The target is a DeoR family transcriptional regulator from Methanobrevibacter.

Target sequence: MKVIYKKYDLNDRQYKLLEILSQNNENIINKEYRELFGVSRFTAARDLRRLVELNLIQKYEISGKEVIYSIK

Starting antibody Fv, with heavy (HC) and light (LC) chains each numbered sequentially: VH: EVQLVQSGAEVKKPGESLKISCKASGYSFTSSSIGWVRQMPGKGLEWMGIIYVEYDETRYSPSFQGQVTISADKSISTAYLQWSSLKASDTAMYYCARRGKYQHSTDYWGQGTLVTVSS VL: DIQMTQSPSSLSASVGDRVTITCQASQDIIFFLNWYQQKPGKAPKLLIYDADKLQTGVPSRFSGSGSGTDFTLTISSLQPEDIATYYCQQNLRLGLRTFGQGTKVEIK

The predicted pose of the binder on its target:
Amino acid sequence: MKVIYKKYDLNDRQYKLLEILSQNNENIINKEYRELFGVSRFTAARDLRRLVELNLIQKYEISGKEVIYSIK
Amino acid sequence: EVQLVQSGAEVKKPGESLKISCKASGYSFTSSSIGWVRQMPGKGLEWMGIIYVEYDETRYSPSFQGQVTISADKSISTAYLQWSSLKASDTAMYYCARRGKYQHSTDYWGQGTLVTVSS
Amino acid sequence: DIQMTQSPSSLSASVGDRVTITCQASQDIIFFLNWYQQKPGKAPKLLIYDADKLQTGVPSRFSGSGSGTDFTLTISSLQPEDIATYYCQQNLRLGLRTFGQGTKVEIK
Repeated sequence: MKVIYKKYDLNDRQYKLLEILSQNNENIINKEYRELFGVSRFTAARDLRRLVELNLIQKYEISGKEVIYSIK
Repeated sequence: EVQLVQSGAEVKKPGESLKISCKASGYSFTSSSIGWVRQMPGKGLEWMGIIYVEYDETRYSPSFQGQVTISADKSISTAYLQWSSLKASDTAMYYCARRGKYQHSTDYWGQGTLVTVSS
Repeated sequence: DIQMTQSPSSLSASVGDRVTITCQASQDIIFFLNWYQQKPGKAPKLLIYDADKLQTGVPSRFSGSGSGTDFTLTISSLQPEDIATYYCQQNLRLGLRTFGQGTKVEIK
């Protein structure tokens, strides 16, 4: 777990996600978050929304389709 | 200095197993990922898959799912690419690679491992 | 699976020429597109990331542009050391990549 994330009140899923994304400047969608952590769509959406609000990831929308989350 | 040093060239027969290695140094191996790339003779680059070492999470390109195994041994900072039964069509150069951190994103590539499979 | 198609497959140009290589994705990849250079007998080297960002240490004659499905790598003034094969690579989704088939650049 990287030291730079310790000052945020994040759950274990959010920490793991940020570490995985930062290793290769990766992107993720809600479905991949659910597959990685075995959580509901709503839990995944809540976790990802909080990371966007904290400015730790950036949201991108593909016209009327999927939302992509990218490490900042 | 970040280095990825791959195991030496291999000459094998169809049906044999093989495990090639990619030894990392100069950075925190556990908090990193290692991707694998195939290049058949005279052909382009093909992404095979990746391992996120700390979490032992793997992702495979659909073409390689079930065809190879990607793994790592944290105790010796080494990633592996493994076949249970080689085919002649597995003849290729295999590279391991990792990308540096964002902001300082420099790719690091191994020197390649040539695998030749012939009868 | 996202297919990446490069054009042309090969080209010959003179030193000093402007060279343009294109890459088309089979679906919208926003700007998650990288360009790699591979010189004969060497491992690939990252030139451009996120469509238009120049990797540290890469000469400024290299530039990238595009978004969505259509992307371009430009070499403003071709140099002898630019003899290589160039690959685009998409990285839209976690752990997945697709390379284009490559464009071989030679000096005539």

Every structure and outcome here comes from computation, and none from a binding measurement.

Round 1. In the starting design, our first baseline, HC Ser32 grazes target Gln23, LC Phe31 rests on target Tyr60, and LC Arg97 forms a salt bridge with target Glu26. Is a variant with Ser32 to Ala, Phe31 to Thr and Arg97 to Thr predicted to bind more tightly or more loosely?

Result: Much more loosely, so the baseline stays. Neither threonine holds a steady contact. HC Arg99 picks up Glu26, but apparently cannot make up for the lost packing and charge pairing.

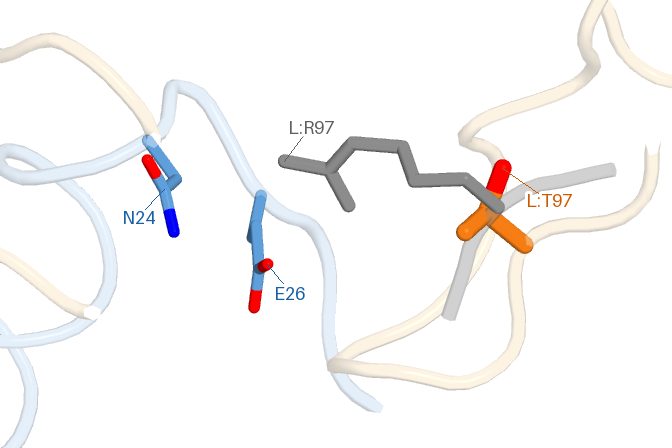
LC Arg97 to Thr near target Asn24 and Glu26, with old side chains gray, new ones orange and target residues blue. Only one of the repeated predictions is pictured each time, with dashes for its possible hydrogen bonds; the text counts only contacts that most of the models share.

Round 2. HC Glu57 pairs with target Lys16, LC Asp28 touches target Ile62, and LC Leu94 meets target Glu26 and Asn27. Do Glu57 to Tyr, Asp28 to Asn and Leu94 to Val undermine predicted binding?

Result: Yes, and they are dropped. Val94 adds contact with target Ile28, but the Lys16 salt bridge goes and LC Phe32 leaves target Tyr60. Either loss could matter.

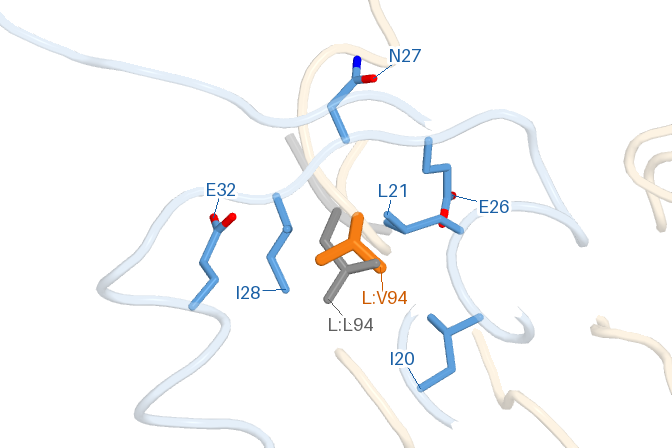
LC Leu94 to Val near target Glu26, Asn27 and Ile28.

Round 3. HC Gln103 has no steady contact, while the backbone of LC Asn91 hydrogen-bonds to target Asn27. What is the predicted verdict on Gln103 to Tyr with Asn91 to Arg?

Result: Favorable, with stronger binding, and this becomes the baseline. Arg91 keeps the Asn27 bond and reaches the backbone of target Asn25. Since Tyr103 makes no steady contact, the long arginine is the likelier contributor, though neither is tested alone.

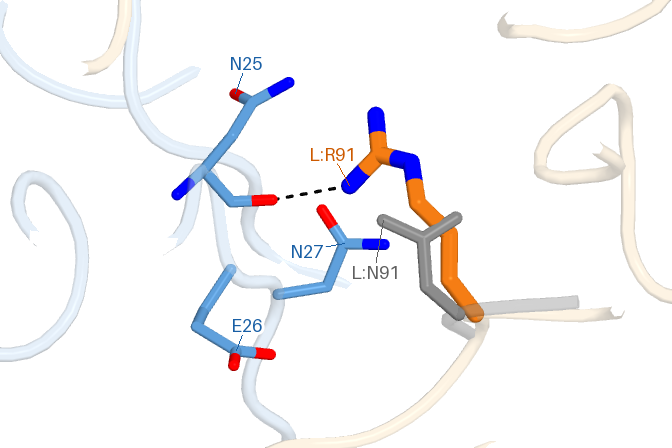
LC Asn91 to Arg beside target Asn25, Glu26 and Asn27.

Round 4. HC Tyr55 lies against target Lys16, Glu19 and Ile20, and LC Arg97 pairs with target Glu26. What is expected of Tyr55 to Phe with Arg97 to Leu?

Result: Probably diminished binding, so both are discarded. Phe55 preserves the packing, but uncharged Leu97 loses Glu26, which points to the salt bridge as the cost.

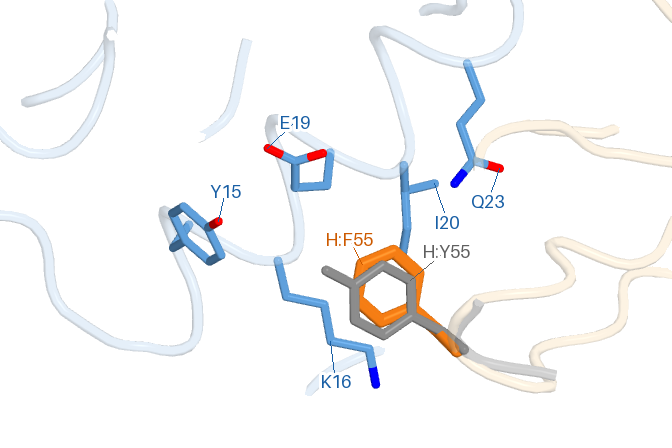
HC Tyr55 to Phe beside target Lys16, Glu19 and Ile20.

Round 5. HC Ser32 grazes target Gln23, HC Glu54 sits near the like charge of target Glu19, and LC Phe31 rests on target Tyr60. Suppose we introduce Ser32 to Tyr, Glu54 to Arg and Phe31 to Lys. What happens to modelled binding?

Result: Probably little change, and the baseline stands. Arg54 turns repulsion into a salt bridge, while Lys31 only brushes Tyr60. Gain and loss may cancel.

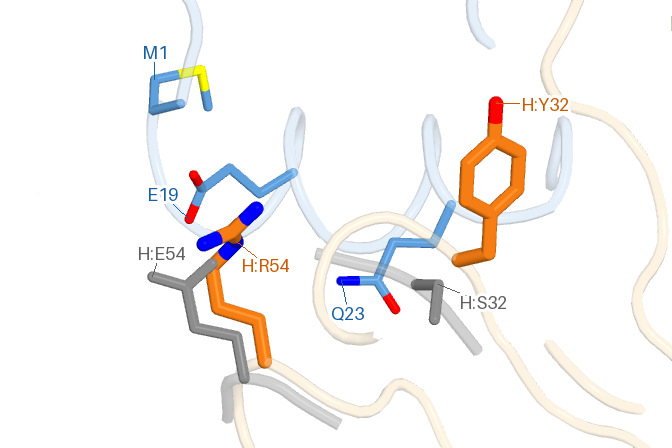
HC Glu54 to Arg and Ser32 to Tyr near target Glu19 and Gln23.

Round 6. HC Ser32 and Val53 both skim target Gln23, and HC Glu54 still faces target Glu19. Is any benefit predicted from Ser32 to Tyr, Val53 to Thr and Glu54 to Arg?

Result: Yes, and all three join the baseline. Arg54 pairs with Glu19, despite nearing target Lys2. Thr53 hydrogen-bonds to Gln23 through side chain and backbone, and the backbones of HC Thr30, Ser33 and Arg54 join in. This network, the retained LC Phe31, or both may explain the difference from round 5.

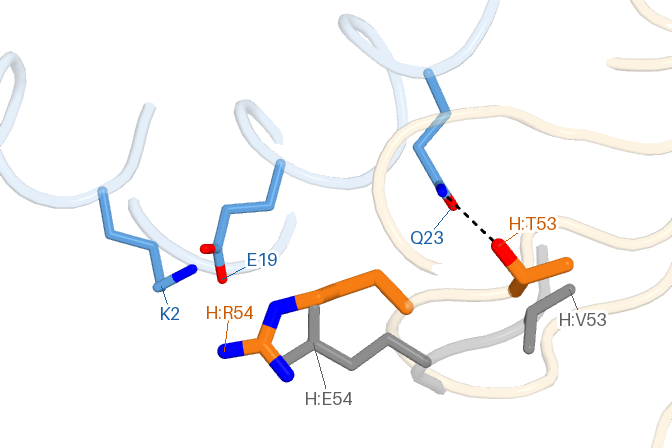
HC Glu54 to Arg and Val53 to Thr near target Lys2, Glu19 and Gln23.

Round 7. HC Tyr52 covers target Ile20 and Gln23 and bonds to Glu26, HC Thr53 bonds to Gln23, and HC Tyr55 lies along target Lys16, Glu19 and Ile20. Should Tyr52 to Ala, Thr53 to Gln and Tyr55 to Asn tighten or loosen modelled binding?

Result: Loosen it greatly, so none is kept. Ala52 and Gln53 merely graze Gln23. Asn55 bonds to Glu19 and Gln23, but small side chains probably cannot replace the rings' broad coverage.

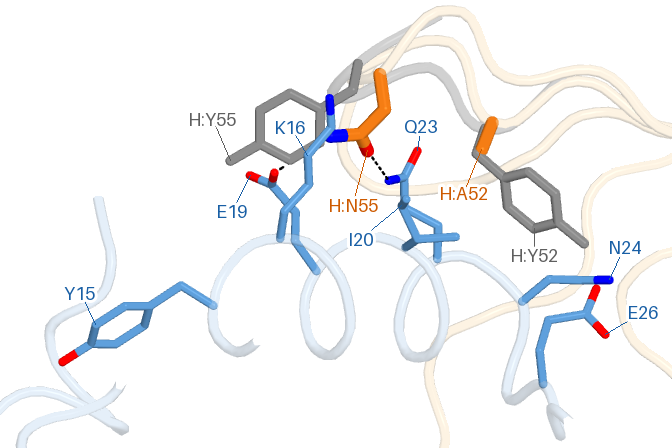
HC Tyr55 to Asn and Tyr52 to Ala near target Glu19, Ile20, Gln23 and Glu26.

Round 8. LC Phe32 rests on target Asn27 and Tyr60, and the backbone of LC Gly95 bonds to target Glu26. Do Phe32 to Asp and Gly95 to Asn undermine the baseline's predicted binding?

Result: Yes, severely, and they are rejected. The complex cannot be modelled with confidence, so the new contacts are unknown. Replacing a ring with a charge could hurt, as could losing glycine's backbone freedom.

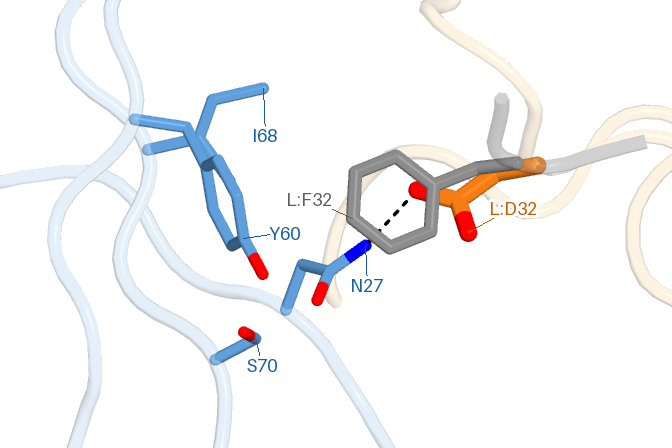
LC Phe32 to Asp near target Asn27 and Tyr60.

Round 9. HC Tyr32 brushes target Gln23, and LC Arg91 bonds to target Asn25 and Asn27. What is the computed verdict on Tyr32 to Phe with Arg91 to Gln?

Result: Unfavorable, with weaker binding, and the baseline holds. Gln91 bonds to the backbone of target Asn24 instead of Asn25, and HC Arg54 releases Gln23. Other hydrogen bonds appear, so the contacts do not clearly explain the decline.

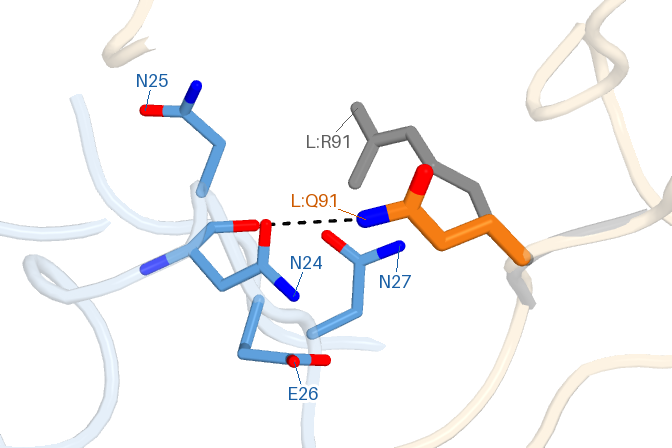
LC Arg91 to Gln beside target Asn24, Asn25 and Asn27.

Round 10. LC Leu92 nestles against target Ile62 and Ile68, LC Leu94 lies against target Glu26 and Glu32, and both backbones bond to target Asn27. What is expected of Leu92 to Phe with Leu94 to Asp?

Result: Probably much diminished binding, so neither is adopted. No reliable arrangement emerges. Asp94 might repel the glutamates, and Phe92 might crowd the isoleucines.

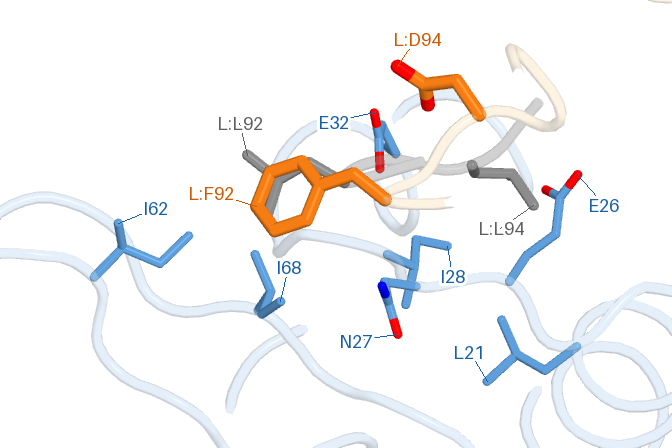
LC Leu94 to Asp and Leu92 to Phe near target Glu26, Glu32, Ile62 and Ile68.

Round 11. HC Tyr52 spans target Ile20, Gln23 and Glu26, and LC Arg97 pairs with that same glutamate. Suppose we make Tyr52 to Met and Arg97 to Tyr. How does predicted binding respond?

Result: It weakens sharply, and the baseline remains. Met52 retains only Ile20. Tyr97 hydrogen-bonds to Glu26, but this neutral partner seems a poor exchange for the former hydroxyl and positive charge.

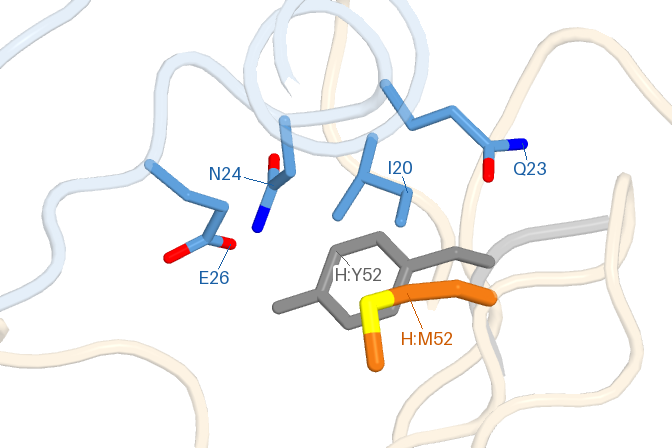
HC Tyr52 to Met near target Ile20, Gln23 and Glu26.

Round 12. HC Arg54 pairs with target Glu19, LC Phe32 rests on target Asn27 and Tyr60, and LC Arg91 bonds to target Asn25 and Asn27. Is any benefit predicted from Arg54 to Phe, Phe32 to Leu and Arg91 to Leu?

Result: None. They are a major liability and are dropped. Phe54 touches Glu19 without pairing charges, and both leucines hardly reach Asn27. Nonpolar side chains at 54 and 91 seem ill suited to these polar partners.

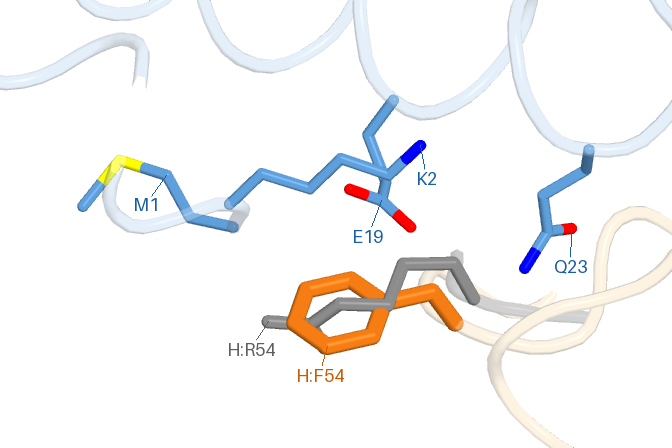
HC Arg54 to Phe near target Glu19 and Gln23.

Round 13. HC Tyr32 brushes target Gln23, while LC Arg93 leans on target Ile29 and pairs with target Glu32. Is the variant with Tyr32 to Ala and Arg93 to Asn expected to be tighter or looser?

Result: Looser, so it is set aside. Asn93 hydrogen-bonds to Glu32 but loses Ile29. HC Arg59 takes over the salt bridge, suggesting that arginine's length may matter along with its charge.

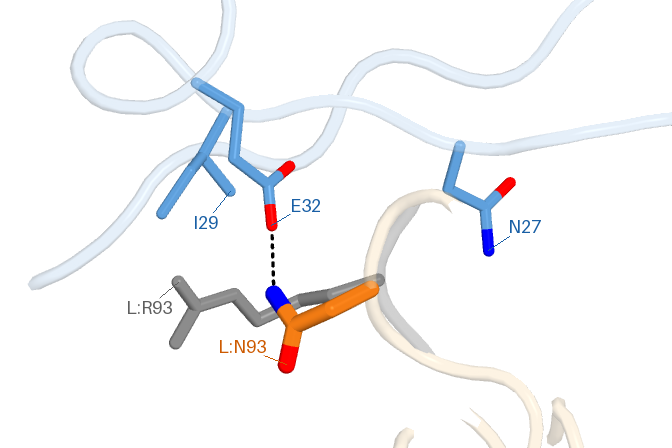
LC Arg93 to Asn beside target Ile29 and Glu32.

Round 14. LC Asp28 touches target Ile62, LC Phe32 rests on target Asn27 and Tyr60, and LC Gly95 bonds to target Glu26. Do Asp28 to Glu, Phe32 to Tyr and Gly95 to Tyr undermine modelled binding?

Result: Yes, heavily, and the baseline is unchanged. Glu28 keeps Ile62, but Tyr32 loses Tyr60 and Tyr95 loses the Glu26 bond. HC contacts with target Gln23 also fall away, so the added bulk may shift the whole antibody.

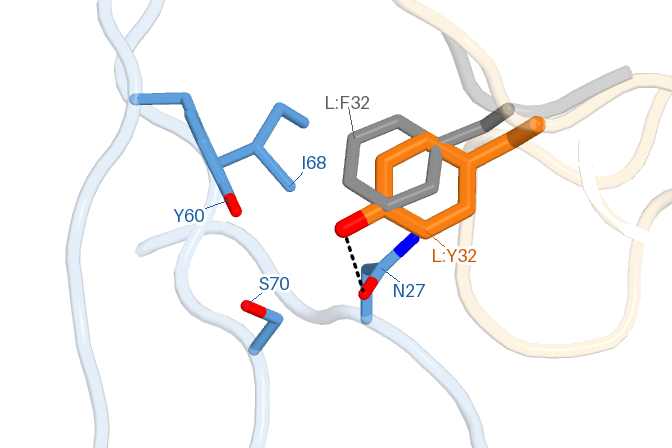
LC Phe32 to Tyr near target Asn27 and Tyr60.

Round 15. LC Phe32 and Arg91 both meet target Asn27, and reach target Tyr60 and Asn25 respectively. What is the predicted verdict on Phe32 to His with Arg91 to His?

Result: Strongly unfavorable, so neither is retained. His32 bonds to Asn27 but leaves Tyr60, His91 only skims Asn25, and HC Ser33 and Thr53 release target Gln23. Histidine seems to lack both phenylalanine's nonpolar surface and arginine's reach.

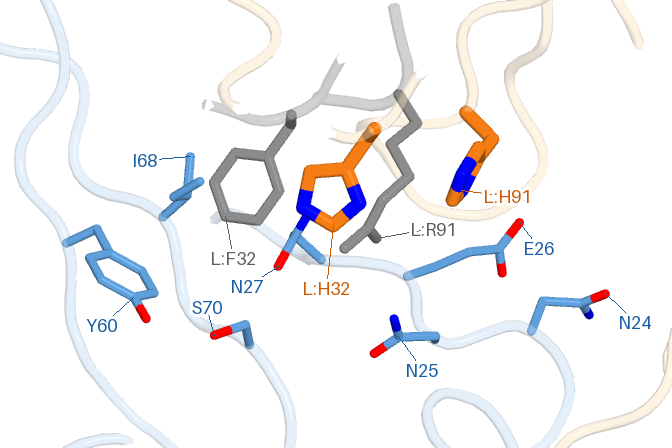
LC Phe32 to His and Arg91 to His near target Asn25, Asn27 and Tyr60.

Round 16. HC Ser33 bonds backbone to backbone with target Gln23, and LC Arg97 pairs with target Glu26. What is expected of Ser33 to Glu with Arg97 to Ala?

Result: Probably far weaker binding, and both are discarded. Glu33 lies against target Asn24 instead, Ala97 has no steady contact, and HC Tyr52 slips off target Ile20 and Gln23. Adding negative charge while removing Glu26's positive partner likely suits this region poorly.

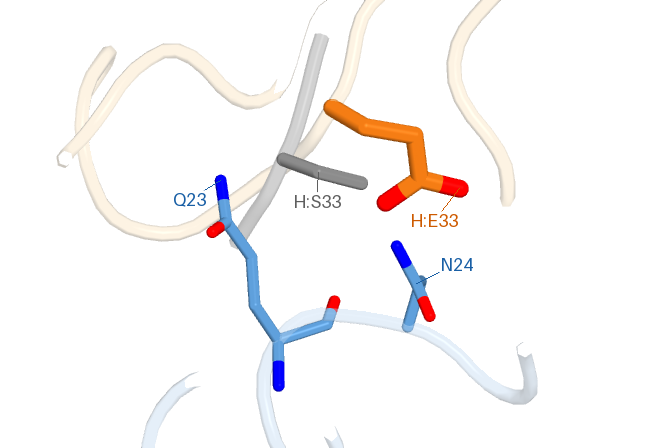
HC Ser33 to Glu beside target Gln23 and Asn24.

The best design comes from round 6, with a confidently modelled interface and much better predicted binding than the start. It carries HC Ser32 to Tyr, Val53 to Thr, Glu54 to Arg and Gln103 to Tyr, plus LC Asn91 to Arg.

Final sequence: VH: EVQLVQSGAEVKKPGESLKISCKASGYSFTSYSIGWVRQMPGKGLEWMGIIYTRYDETRYSPSFQGQVTISADKSISTAYLQWSSLKASDTAMYYCARRGKYYHSTDYWGQGTLVTVSS VL: DIQMTQSPSSLSASVGDRVTITCQASQDIIFFLNWYQQKPGKAPKLLIYDADKLQTGVPSRFSGSGSGTDFTLTISSLQPEDIATYYCQQRLRLGLRTFGQGTKVEIK

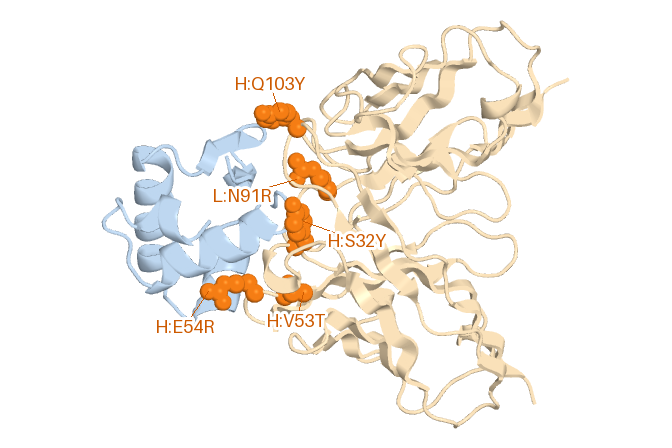
The final complex, target pale blue and binder pale orange, with side chains that differ from the start as orange spheres.

Substitutions always came in groups, so individual roles are inferred. The predictions favor arginines at HC 54, LC 97 and LC 93, facing target Glu19, Glu26 and Glu32. They favor hydrogen bonds from HC Thr53 and nearby backbone to target Gln23, and from LC Arg91 and its loop to target Asn25, Glu26 and Asn27, with glycine at LC 95. For packing, they favor tyrosines at HC 52 and 55 over target Ile20, phenylalanines at LC 31 and 32 against target Tyr60, and leucines at LC 92 and 94. They argue against placing acids near the target's glutamates, trading those arginines for neutral residues, shrinking the contacting rings or adding bulk at LC 95.